# Fitting a nanobody to the strands and loops of an FHA domain

A protein surface that mixes charged side chains with prolines and leucines poses an awkward chemical problem. A binder has to cover the nonpolar patches while replacing the hydrogen bonds that nearby polar groups made with water. The site here, on an FHA domain-containing protein from Planctomycetota, was such a surface.

Target sequence: MASIIVISGDQKGEFLPLGRRINVIGRAESLPLQILDDMVSRKHLRIRYNEQTNEHSAEDMKSKHGVIINGRKMTDPTVLREGDQIRVGQTNLMFTEKDFDDRESALAHYKKAGEGQRPTMIE

Starting nanobody (VHH): QLQLVESGGGLVQAGGSLRLSCTASGSAYKMGWFRQGPGKEREFVAYITKSGDSIYYADSVKGRFTISRDNAKNTLYLQMNSLKSEDTAVYYCAAWSPEEYEDYVWGKGTRVTVSS

Predicted complex (target, then binder):
């Protein structure tokens, strides 16, 4: 099961498991895949799983501020790859094909993916 | 479908404490408390993940409320200390599992009234 790791802010190290064919991420308190960021739209990002291709695709749900993937604003549905960095509002996320049992292992995975990169992205 | 039963609500004086419980009929990845005060929309209070290492509180309750869970009993708790009249609300348990549900499953709520 793939996951989104939160890599900034108060939720840093929290992971959002992508266990369904459609996974909605946003600020709304009714969403179990919630981002606690006032600059995130209530329903901001949708991640679809295609069982035929075993791929996850990100889609912007007409969010107010858009979705940034690997430093570029997303304009069309985009297939996610291991380690892809996603920004919504002021929150940084990372896509991974892995799942986790706890926050420590998720953050350790992020830190490994970031070895040799800018130290300020590792905590 | 997952069933949630809250308990522990009641009448308490300001400065007092209550402990809320929520028993789930099965395992859940993420559990939380929400509340709805008179004339207000439902608002987030706290959540906790299955491992217990991802815990977040709303600013209005931070330092006064403690969320916890007992996974062997499928039970969620909310220890509420230093209660204020503003904490008066119906408190709802919420639970979610990534493979089972798109959204939270909700309990029926338990009423907390804080008198001044």
């Amino acid at each position: 099961m793939a996951s989104i790791i939160v890599i900034s802010g108060d939720q840093k190290g929290e992971f959002l498991p992508l266990g369904r064919r459609i996974n909605v991420i946003g600020r709304a308190e009714s969403l179990p895949l919630q981002i606690l960021d006032d600059m995130v739209s209530r329903k901001h990002l949708r991640i679809r799983y295609n069982e035929q291709t075993n791929e996850h695709s990100a889609e912007d749900m007409k969010s107010k501020h858009g979705v940034i993937i690997n430093g570029r604003k997303m304009t069309d549905p985009t297939v996610l790859r291991e380690g892809d960095q996603i920004r919504v509002g002021q929150t940084n996320l990372m896509f991974t094909e892995k799942d986790f049992d706890d926050r420590e292992s998720a953050l350790a995975h992020y830190k490994k993916a970031g070895e040799g990169q800018r130290p300020t992205m590792i905590e | 479908q997952l069933q949630l039963v809250e308990s522990g609500g009641g009448l308490v004086q300001a400065g007092g404490s209550l402990r809320l419980s929520c028993t789930a009929s099965g395992s859940a990845y993420k559990m939380g408390w929400f509340r709805q005060g008179p004339g207000k929309e439902r608002e987030f209070v706290a959540y906790i993940t299955k491992s217990g290492d991802s815990i977040y509180y709303a600013d209005s309750v931070k330092g006064r409320f403690t969320i916890s869970r007992d996974n062997a009993k499928n039970t969620l708790y909310l220890q509420m200390n230093s209660l204020k009249s503003e904490d008066t609300a119906v408190y709802y348990c919420a639970a979610w599992s990534p493979e089972e549900y798109e959204d939270y499953v909700w309990g029926k709520g338990t009423r907390v009234t804080v008198s001044s």

All structures and binding effects here were model predictions, and experiments might show otherwise. Numbering runs sequentially along each chain, without an antibody scheme. Each design altered the current lead, initially the starting nanobody.

## Around the target's Pro32 loop

The first design combined Lys30→His and Asp53→Asn. Binder Lys30 had hydrogen-bonded to the target backbone at Pro32, while Asp53 did so at Arg103 and also lay against target Asp102. Once both changes were in the sequence, predicted affinity was far lower. No reliable binding pose emerged, so neither change could be singled out.

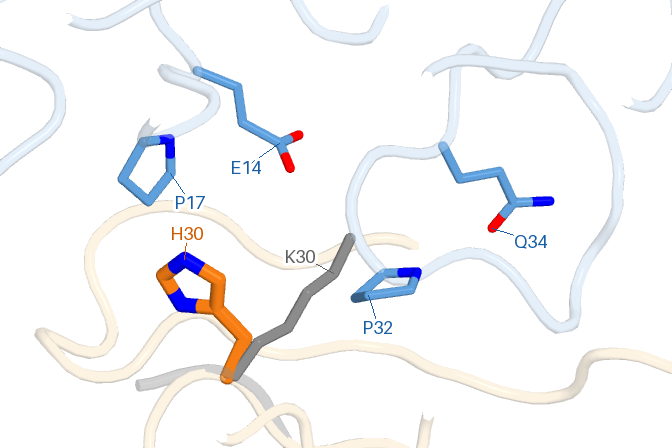
Lys30→His overlaid on the lead's pose, with the old side chain gray, the new one orange, and target Glu14, Pro17, Pro32 and Gln34 blue. Each close-up shows one of several predicted models, with close polar atoms joined by dashes; some don't hold up in repeat predictions, and the text doesn't count them.

Next came Pro98→Ser, Tyr101→Asn and Tyr104→Phe. Binder Pro98 had rested on target Met1 and Pro17, Tyr101 had grazed Arg20, and Tyr104 had covered Ser30 and Pro32. These changes were expected to weaken the complex greatly. The nanobody could not be placed with confidence; losing proline's rigidity may have contributed.

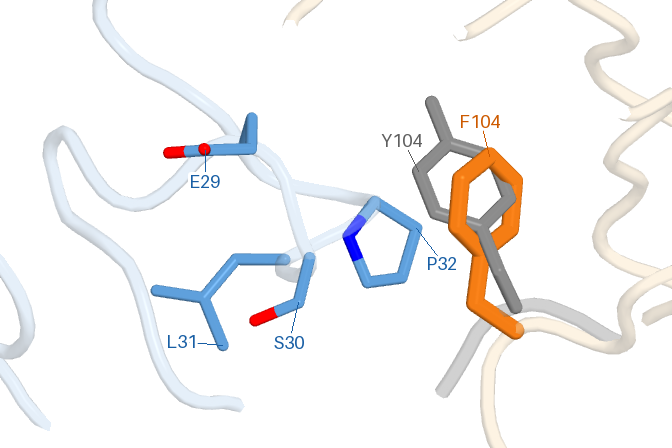
Tyr104→Phe overlaid on the lead's pose, beside target Ser30, Leu31 and Pro32.

Lys30→Val, Tyr47→Lys and Trp96→Val replaced, respectively, the hydrogen-bond partners of target Pro32 and Glu14 and a ring lying across target Pro17, Pro32 and Leu33. With these made, predicted binding was comparable, and the lead was kept. The nanobody shifted: Val96 still met Pro32, Val30 only brushed it, and Lys47 bonded to the target's Leu31 backbone. New hydrogen bonds from the backbone of binder Glu102 and Asp103 to target Arg21 perhaps offset the lost packing.

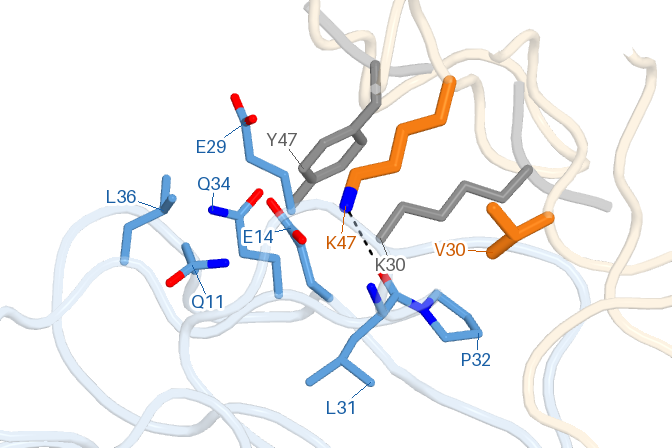
Tyr47→Lys and Lys30→Val, with target Glu14, Leu31 and Pro32.

Lys30→Ser shortened the same lysine, alongside Ser51→His and Asp103→Leu. Binder Ser51 had touched target Asp102, and binder Asp103 had skimmed target Leu31 and Pro32. The variant was modelled to bind far less strongly than the current lead. Without a dependable pose, there was no evidence that the added leucine found nonpolar partners.

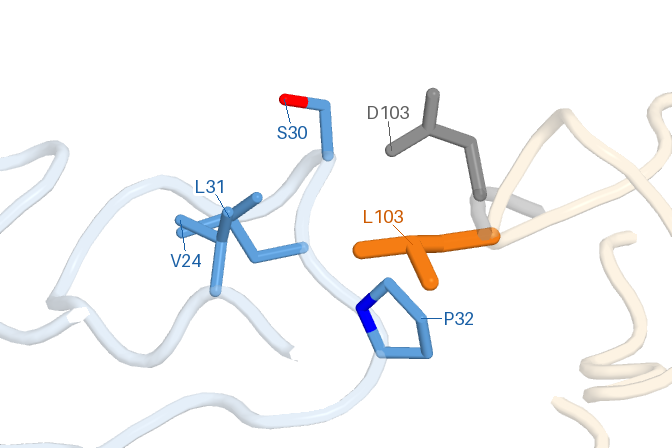
Asp103→Leu overlaid on the lead's pose, near target Val24, Leu31 and Pro32.

Asp53→Glu, Pro98→Thr and Tyr104→Phe revisited the contacts with target Arg103, Pro17 and Pro32, respectively. This mutant was predicted to bind much less avidly than the current lead. Its placement was uncertain. Like the earlier Phe104 design it lacked Pro98, so the missing tyrosine hydroxyl could not be judged separately.

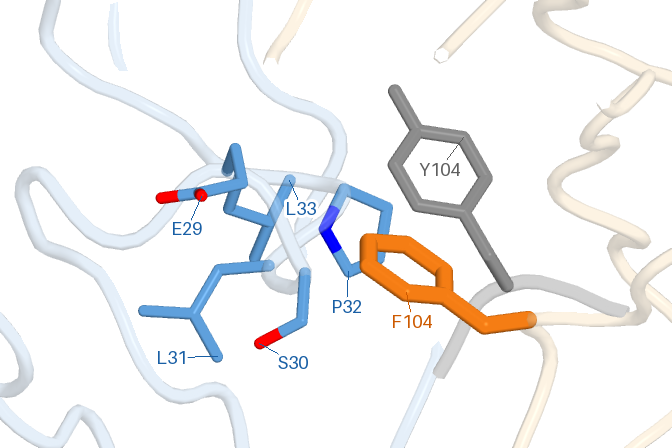
Tyr104→Phe overlaid on the lead's pose, along target Glu29 to Leu33.

## The target's Phe15 strand and Arg20 turn

Tyr29→Asp was paired with Tyr101→Phe. Binder Tyr29 had lain on target Phe15 and Pro17 and bonded to the Phe15 backbone, whereas Tyr101 hardly reached target Arg20. With the pair in place, computed affinity fell sharply. No trustworthy pose resulted, though a carboxylate would plausibly be costly to bury against two nonpolar rings.

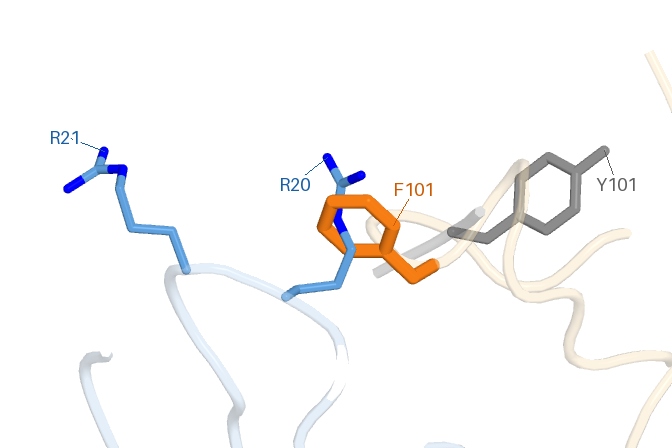
Tyr101→Phe overlaid on the lead's pose, near target Arg20 and Arg21.

Tyr29→Ala cut that same ring back to a methyl group, while Ile55→Thr altered a residue with no consistent target partner. The complex was expected to be much weaker. Its geometry was unresolved, but lost cover over target Phe15 and Pro17 seemed the likelier cause.

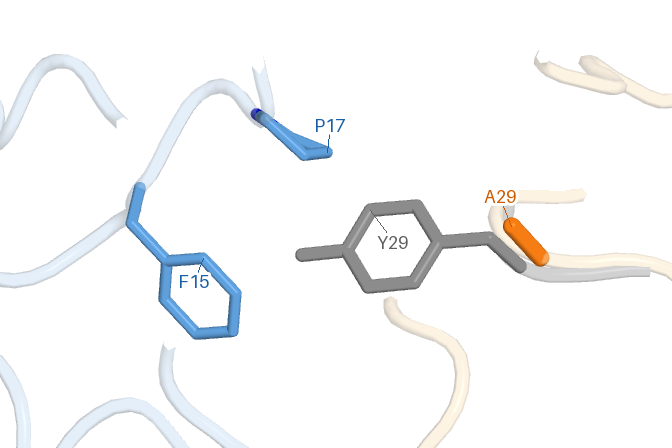
Tyr29→Ala overlaid on the lead's pose, against target Phe15 and Pro17.

Another design carried Ile55→Trp, Trp96→Phe and Glu102→Arg. Of the old residues, only Trp96 had made substantial contact, with binder Glu102 just reaching target Arg20, Ile22 and Pro32. With these changes, binding was predicted to be far poorer. No clear pose formed; a smaller ring at 96 or repulsion from the target's arginines might have mattered.

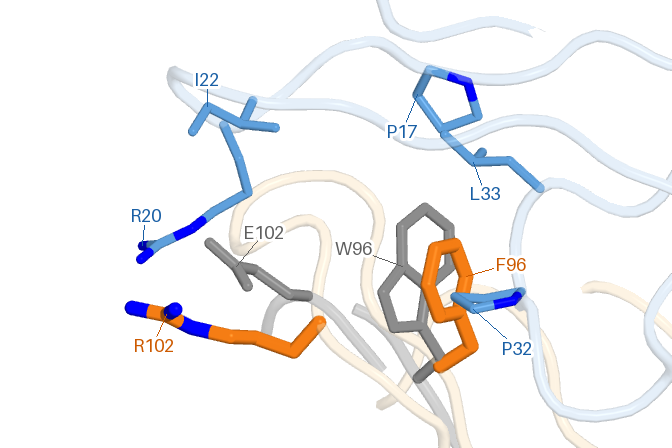
Trp96→Phe and Glu102→Arg overlaid on the lead's pose, with target Pro17, Arg20, Ile22 and Pro32.

## The charged edge at target Asp102 and Arg103

Asp53→Ser, Glu99→Ser and Tyr101→Asp followed. Binder Asp53 had held the target's Arg103 backbone; Glu99 had leaned on target Met1 and bonded through its own backbone to Arg20, which Tyr101 grazed. This variant was computed to bind less strongly than the current lead, a plain loss rather than a large one. Its pose was too uncertain to explain why.

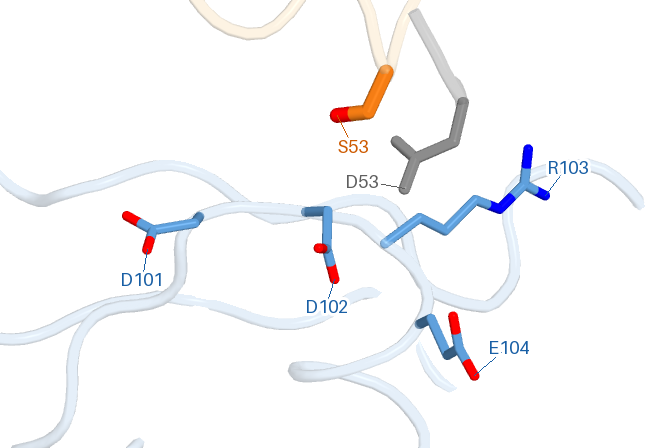
Asp53→Ser beside target Asp101, Asp102, Arg103 and Glu104.

Ser51→Asn and Asp53→Trp enlarged two residues that had met target Asp102, and Trp96→Leu removed the ring over target Pro17 and Pro32. The mutant was expected to bind far less avidly. It had no well-defined placement, and an indole may have been too bulky and nonpolar for this charged edge.

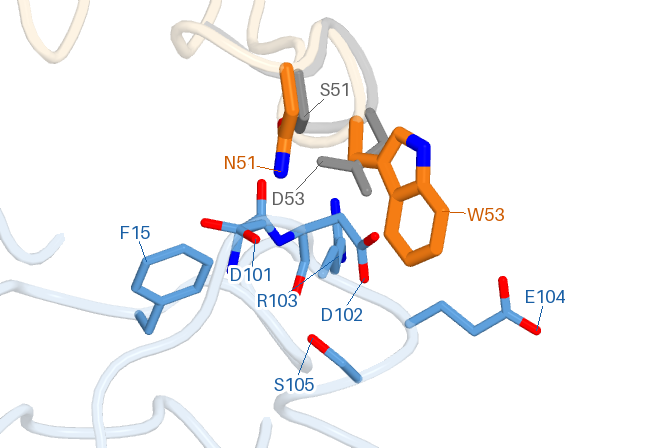
Asp53→Trp and Ser51→Asn overlaid on the lead's pose, near target Phe15, Asp102 and Arg103.

Asp53→Asn, Glu99→Gly and Tyr101→Arg returned to the partners of target Arg103, Met1 and Arg20. Once they were introduced, predicted affinity dropped steeply. The contacts could not be trusted, but glycine could have loosened the binder's loop, and the shift toward positive charge may have suited the target's arginines poorly.

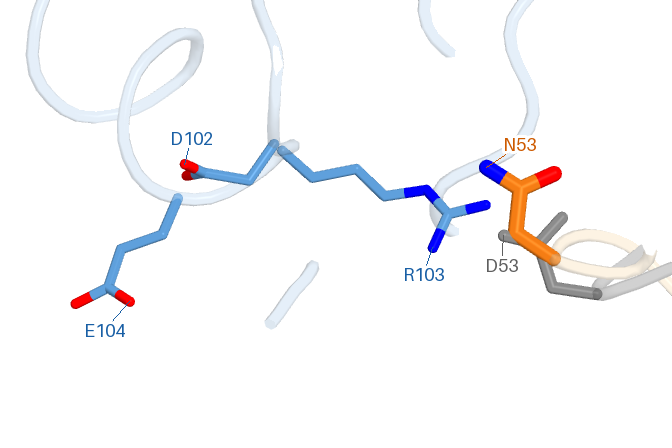
Asp53→Asn with target Asp102, Arg103 and Glu104.

## The nanobody's CDR3 loop

Trp96→Tyr and Tyr104→Trp exchanged ring types within the third binding loop. Trp96 had spanned target Pro17, Pro32 and Leu33, and Tyr104 had sat on target Ser30 and Pro32. The exchange was expected to strengthen the complex greatly, and this design became the current lead.

Tyr96 kept the Pro32 and Leu33 contacts, while Trp104 covered target Leu31 and Pro32 and hydrogen-bonded to the Ser30 backbone. Binder Glu102 also gained a salt bridge to target Arg21. An indole offers both a broad face and an NH donor, which probably suited this loop, although neither change was tested alone.

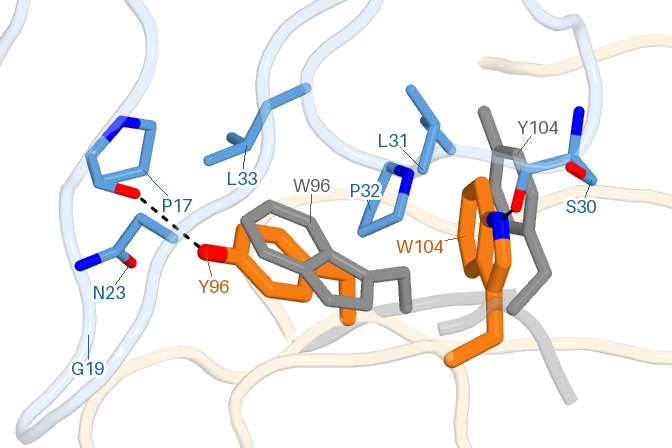
Trp96→Tyr and Tyr104→Trp around target Pro17, Ser30, Leu31, Pro32 and Leu33.

Onto that lead went Ile55→Thr, Glu99→Asp and Glu102→Pro. Binder Ile55 had no lasting contact and Glu99 touched target Met1, while Glu102 made the salt bridge and bonded to the target's Ile22 backbone. With these added, predicted binding was better, and all three were carried forward.

Thr55 still lacked a steady partner, binder Asp99 stayed on Met1, and Pro102 only skimmed target Arg21 and Ile22. Binder Tyr29 traded its Phe15 hydrogen bond for one to the target's Asp99 and reached Met1, while Lys30 lost a salt bridge to target Glu14. These contacts did not readily explain the gain; proline may have stiffened the loop in a useful shape.

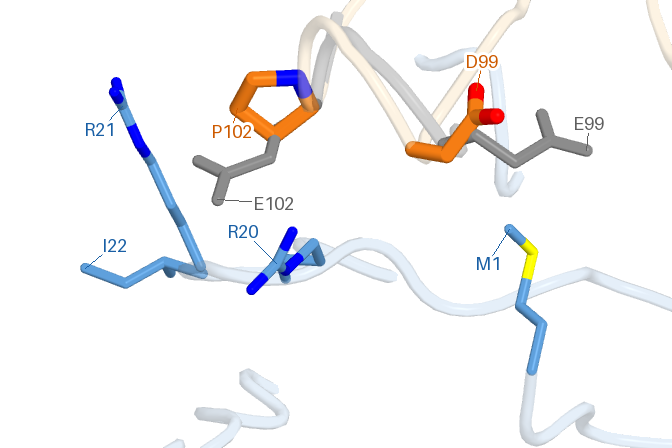
Glu102→Pro and Glu99→Asp, with target Met1, Arg20, Arg21 and Ile22.

Tyr96→Phe and Pro98→Arg came next. In the current lead, Tyr96 lay on target Pro17, Pro32 and Leu33 and hydrogen-bonded to the Pro17 backbone, while Pro98 met target Met1 and Pro17. The variant was modelled to bind far less strongly.

Phe96 kept the packing without the hydrogen bond. Arg98 added bonds to target Ala2, Ser3, Leu18 and Arg20 and a salt bridge to target Asp99, while binder Tyr47 lost its bond to target Gln11. The new contacts perhaps could not repay the missing hydroxyl, the lost rigidity or the cost of stripping water from arginine.

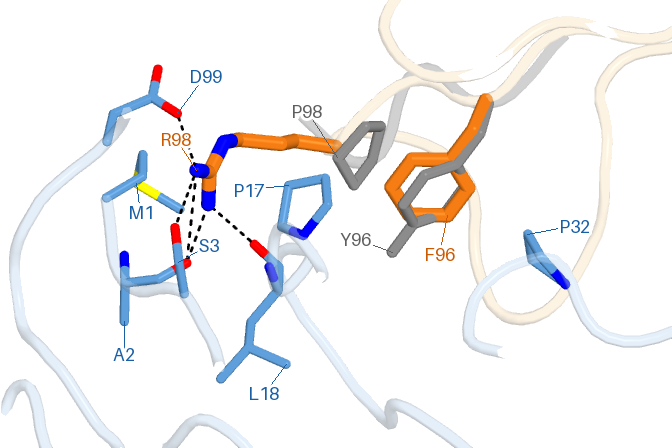
Pro98→Arg and Tyr96→Phe among target Met1, Ser3, Pro17, Pro32 and Asp99.

Thr49→Ile and Asp99→Tyr replaced binder residues touching target Glu14 and Met1, and Trp104→Tyr withdrew the indole from target Ser30, Leu31 and Pro32. This mutant was predicted to bind much less avidly. It yielded no convincing pose. The result fitted a preference for tryptophan at 104, though either other change could have caused crowding.

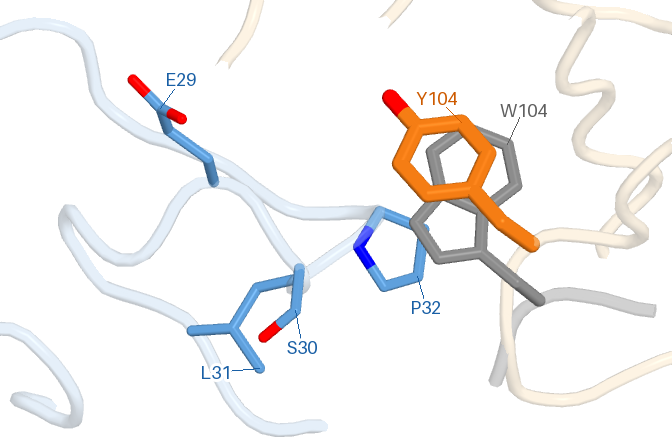
Trp104→Tyr beside target Glu29, Ser30, Leu31 and Pro32.

## Around target Glu14 and Phe15

Ser54→Glu was combined with Tyr56→Val. Binder Ser54 had sat against target Glu14 and hydrogen-bonded to Arg103, and Tyr56 had rested on target Leu36. With both present, computed affinity was far lower. The arrangement was uncertain, but Glu14 may have repelled the new carboxylate, and valine may have fallen short of Leu36.

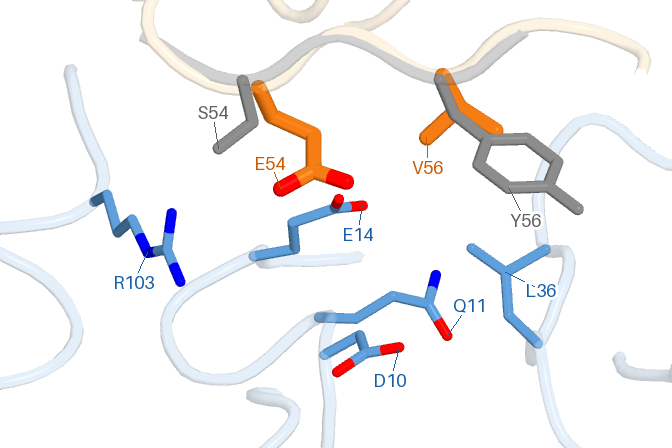
Ser54→Glu and Tyr56→Val overlaid on the lead's pose, with target Glu14, Leu36 and Arg103.

Tyr29→Asn, Lys30→Trp and Ser54→Lys replaced the ring touching target Met1, Phe15, Pro17 and Asp99, along with the hydrogen-bond partners of target Pro32 and Arg103. They were expected to weaken the complex severely. With three contacts disturbed and no credible pose, the cause stayed open.

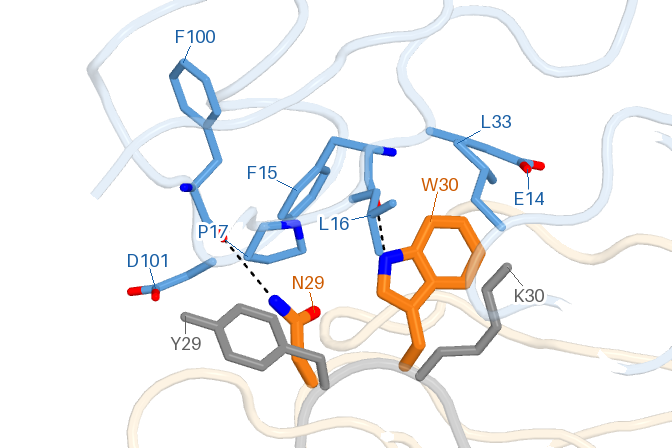
Tyr29→Asn and Lys30→Trp near target Glu14, Phe15, Pro17 and Leu33.

Tyr29→Lys replaced the same ring, and Asp53→Asn neutralized the residue bonded to the target's Arg103 backbone. With these made, predicted binding was far poorer. Lys29 retained target Met1 and Pro17 and formed a salt bridge with target Asp99, but left Phe15. Asn53 lost Arg103 and scarcely reached target Asp102. The new charge pair apparently could not make up for those losses.

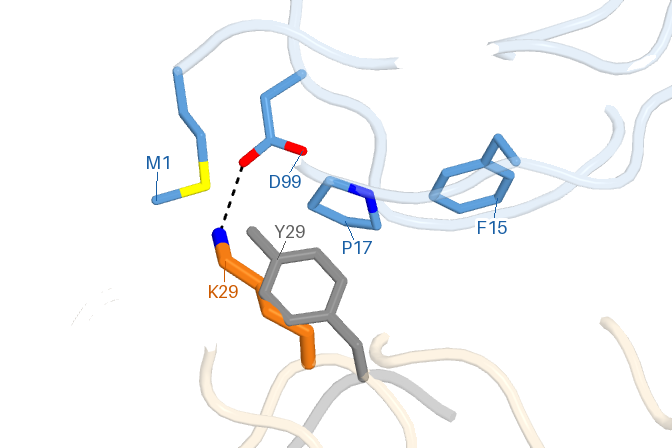
Tyr29→Lys with target Met1, Phe15, Pro17 and Asp99.

## The interface as a whole

The best design carried Ile55→Thr, Trp96→Tyr, Glu99→Asp, Glu102→Pro and Tyr104→Trp. It was predicted to bind far better than the starting nanobody, with a confidently modelled interface.

Final sequence: QLQLVESGGGLVQAGGSLRLSCTASGSAYKMGWFRQGPGKEREFVAYITKSGDSTYYADSVKGRFTISRDNAKNTLYLQMNSLKSEDTAVYYCAAYSPDEYPDWVWGKGTRVTVSS

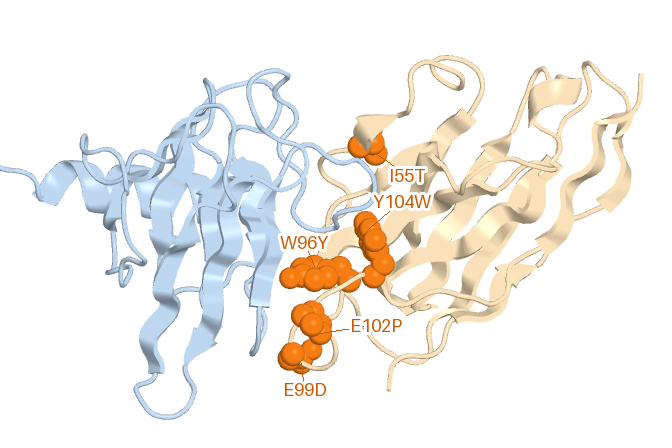
The final complex, with the target pale blue, the binder pale orange and side chains that differ from the start as orange spheres.

The predictions favored aromatic side chains that both cover nonpolar surface and donate a hydrogen bond: binder Tyr29 over target Phe15 and Pro17, Tyr96 between target Pro17 and Pro32, and Trp104 over target Leu31 and Pro32. In the binder's third loop, they favored keeping Pro98 and accepted Pro102 in place of a salt bridge.

Around that core, the favored binder was mostly polar. Its Ser51, Asp53 and Ser54 lined target Asp102 and Arg103, Lys50 paired with target Asp101, and Tyr56 covered target Leu36. Binder Lys30 and Tyr47 supplied further hydrogen bonds, although one shifted pose managed without them.

Because changes always came in groups, these preferences remain inferences. Within that limit, the predictions argued against removing the ring at binder position 29, replacing Asp53 or Pro98, putting a long charged side chain at 54, or giving up well-fitted rings for extra polar contacts.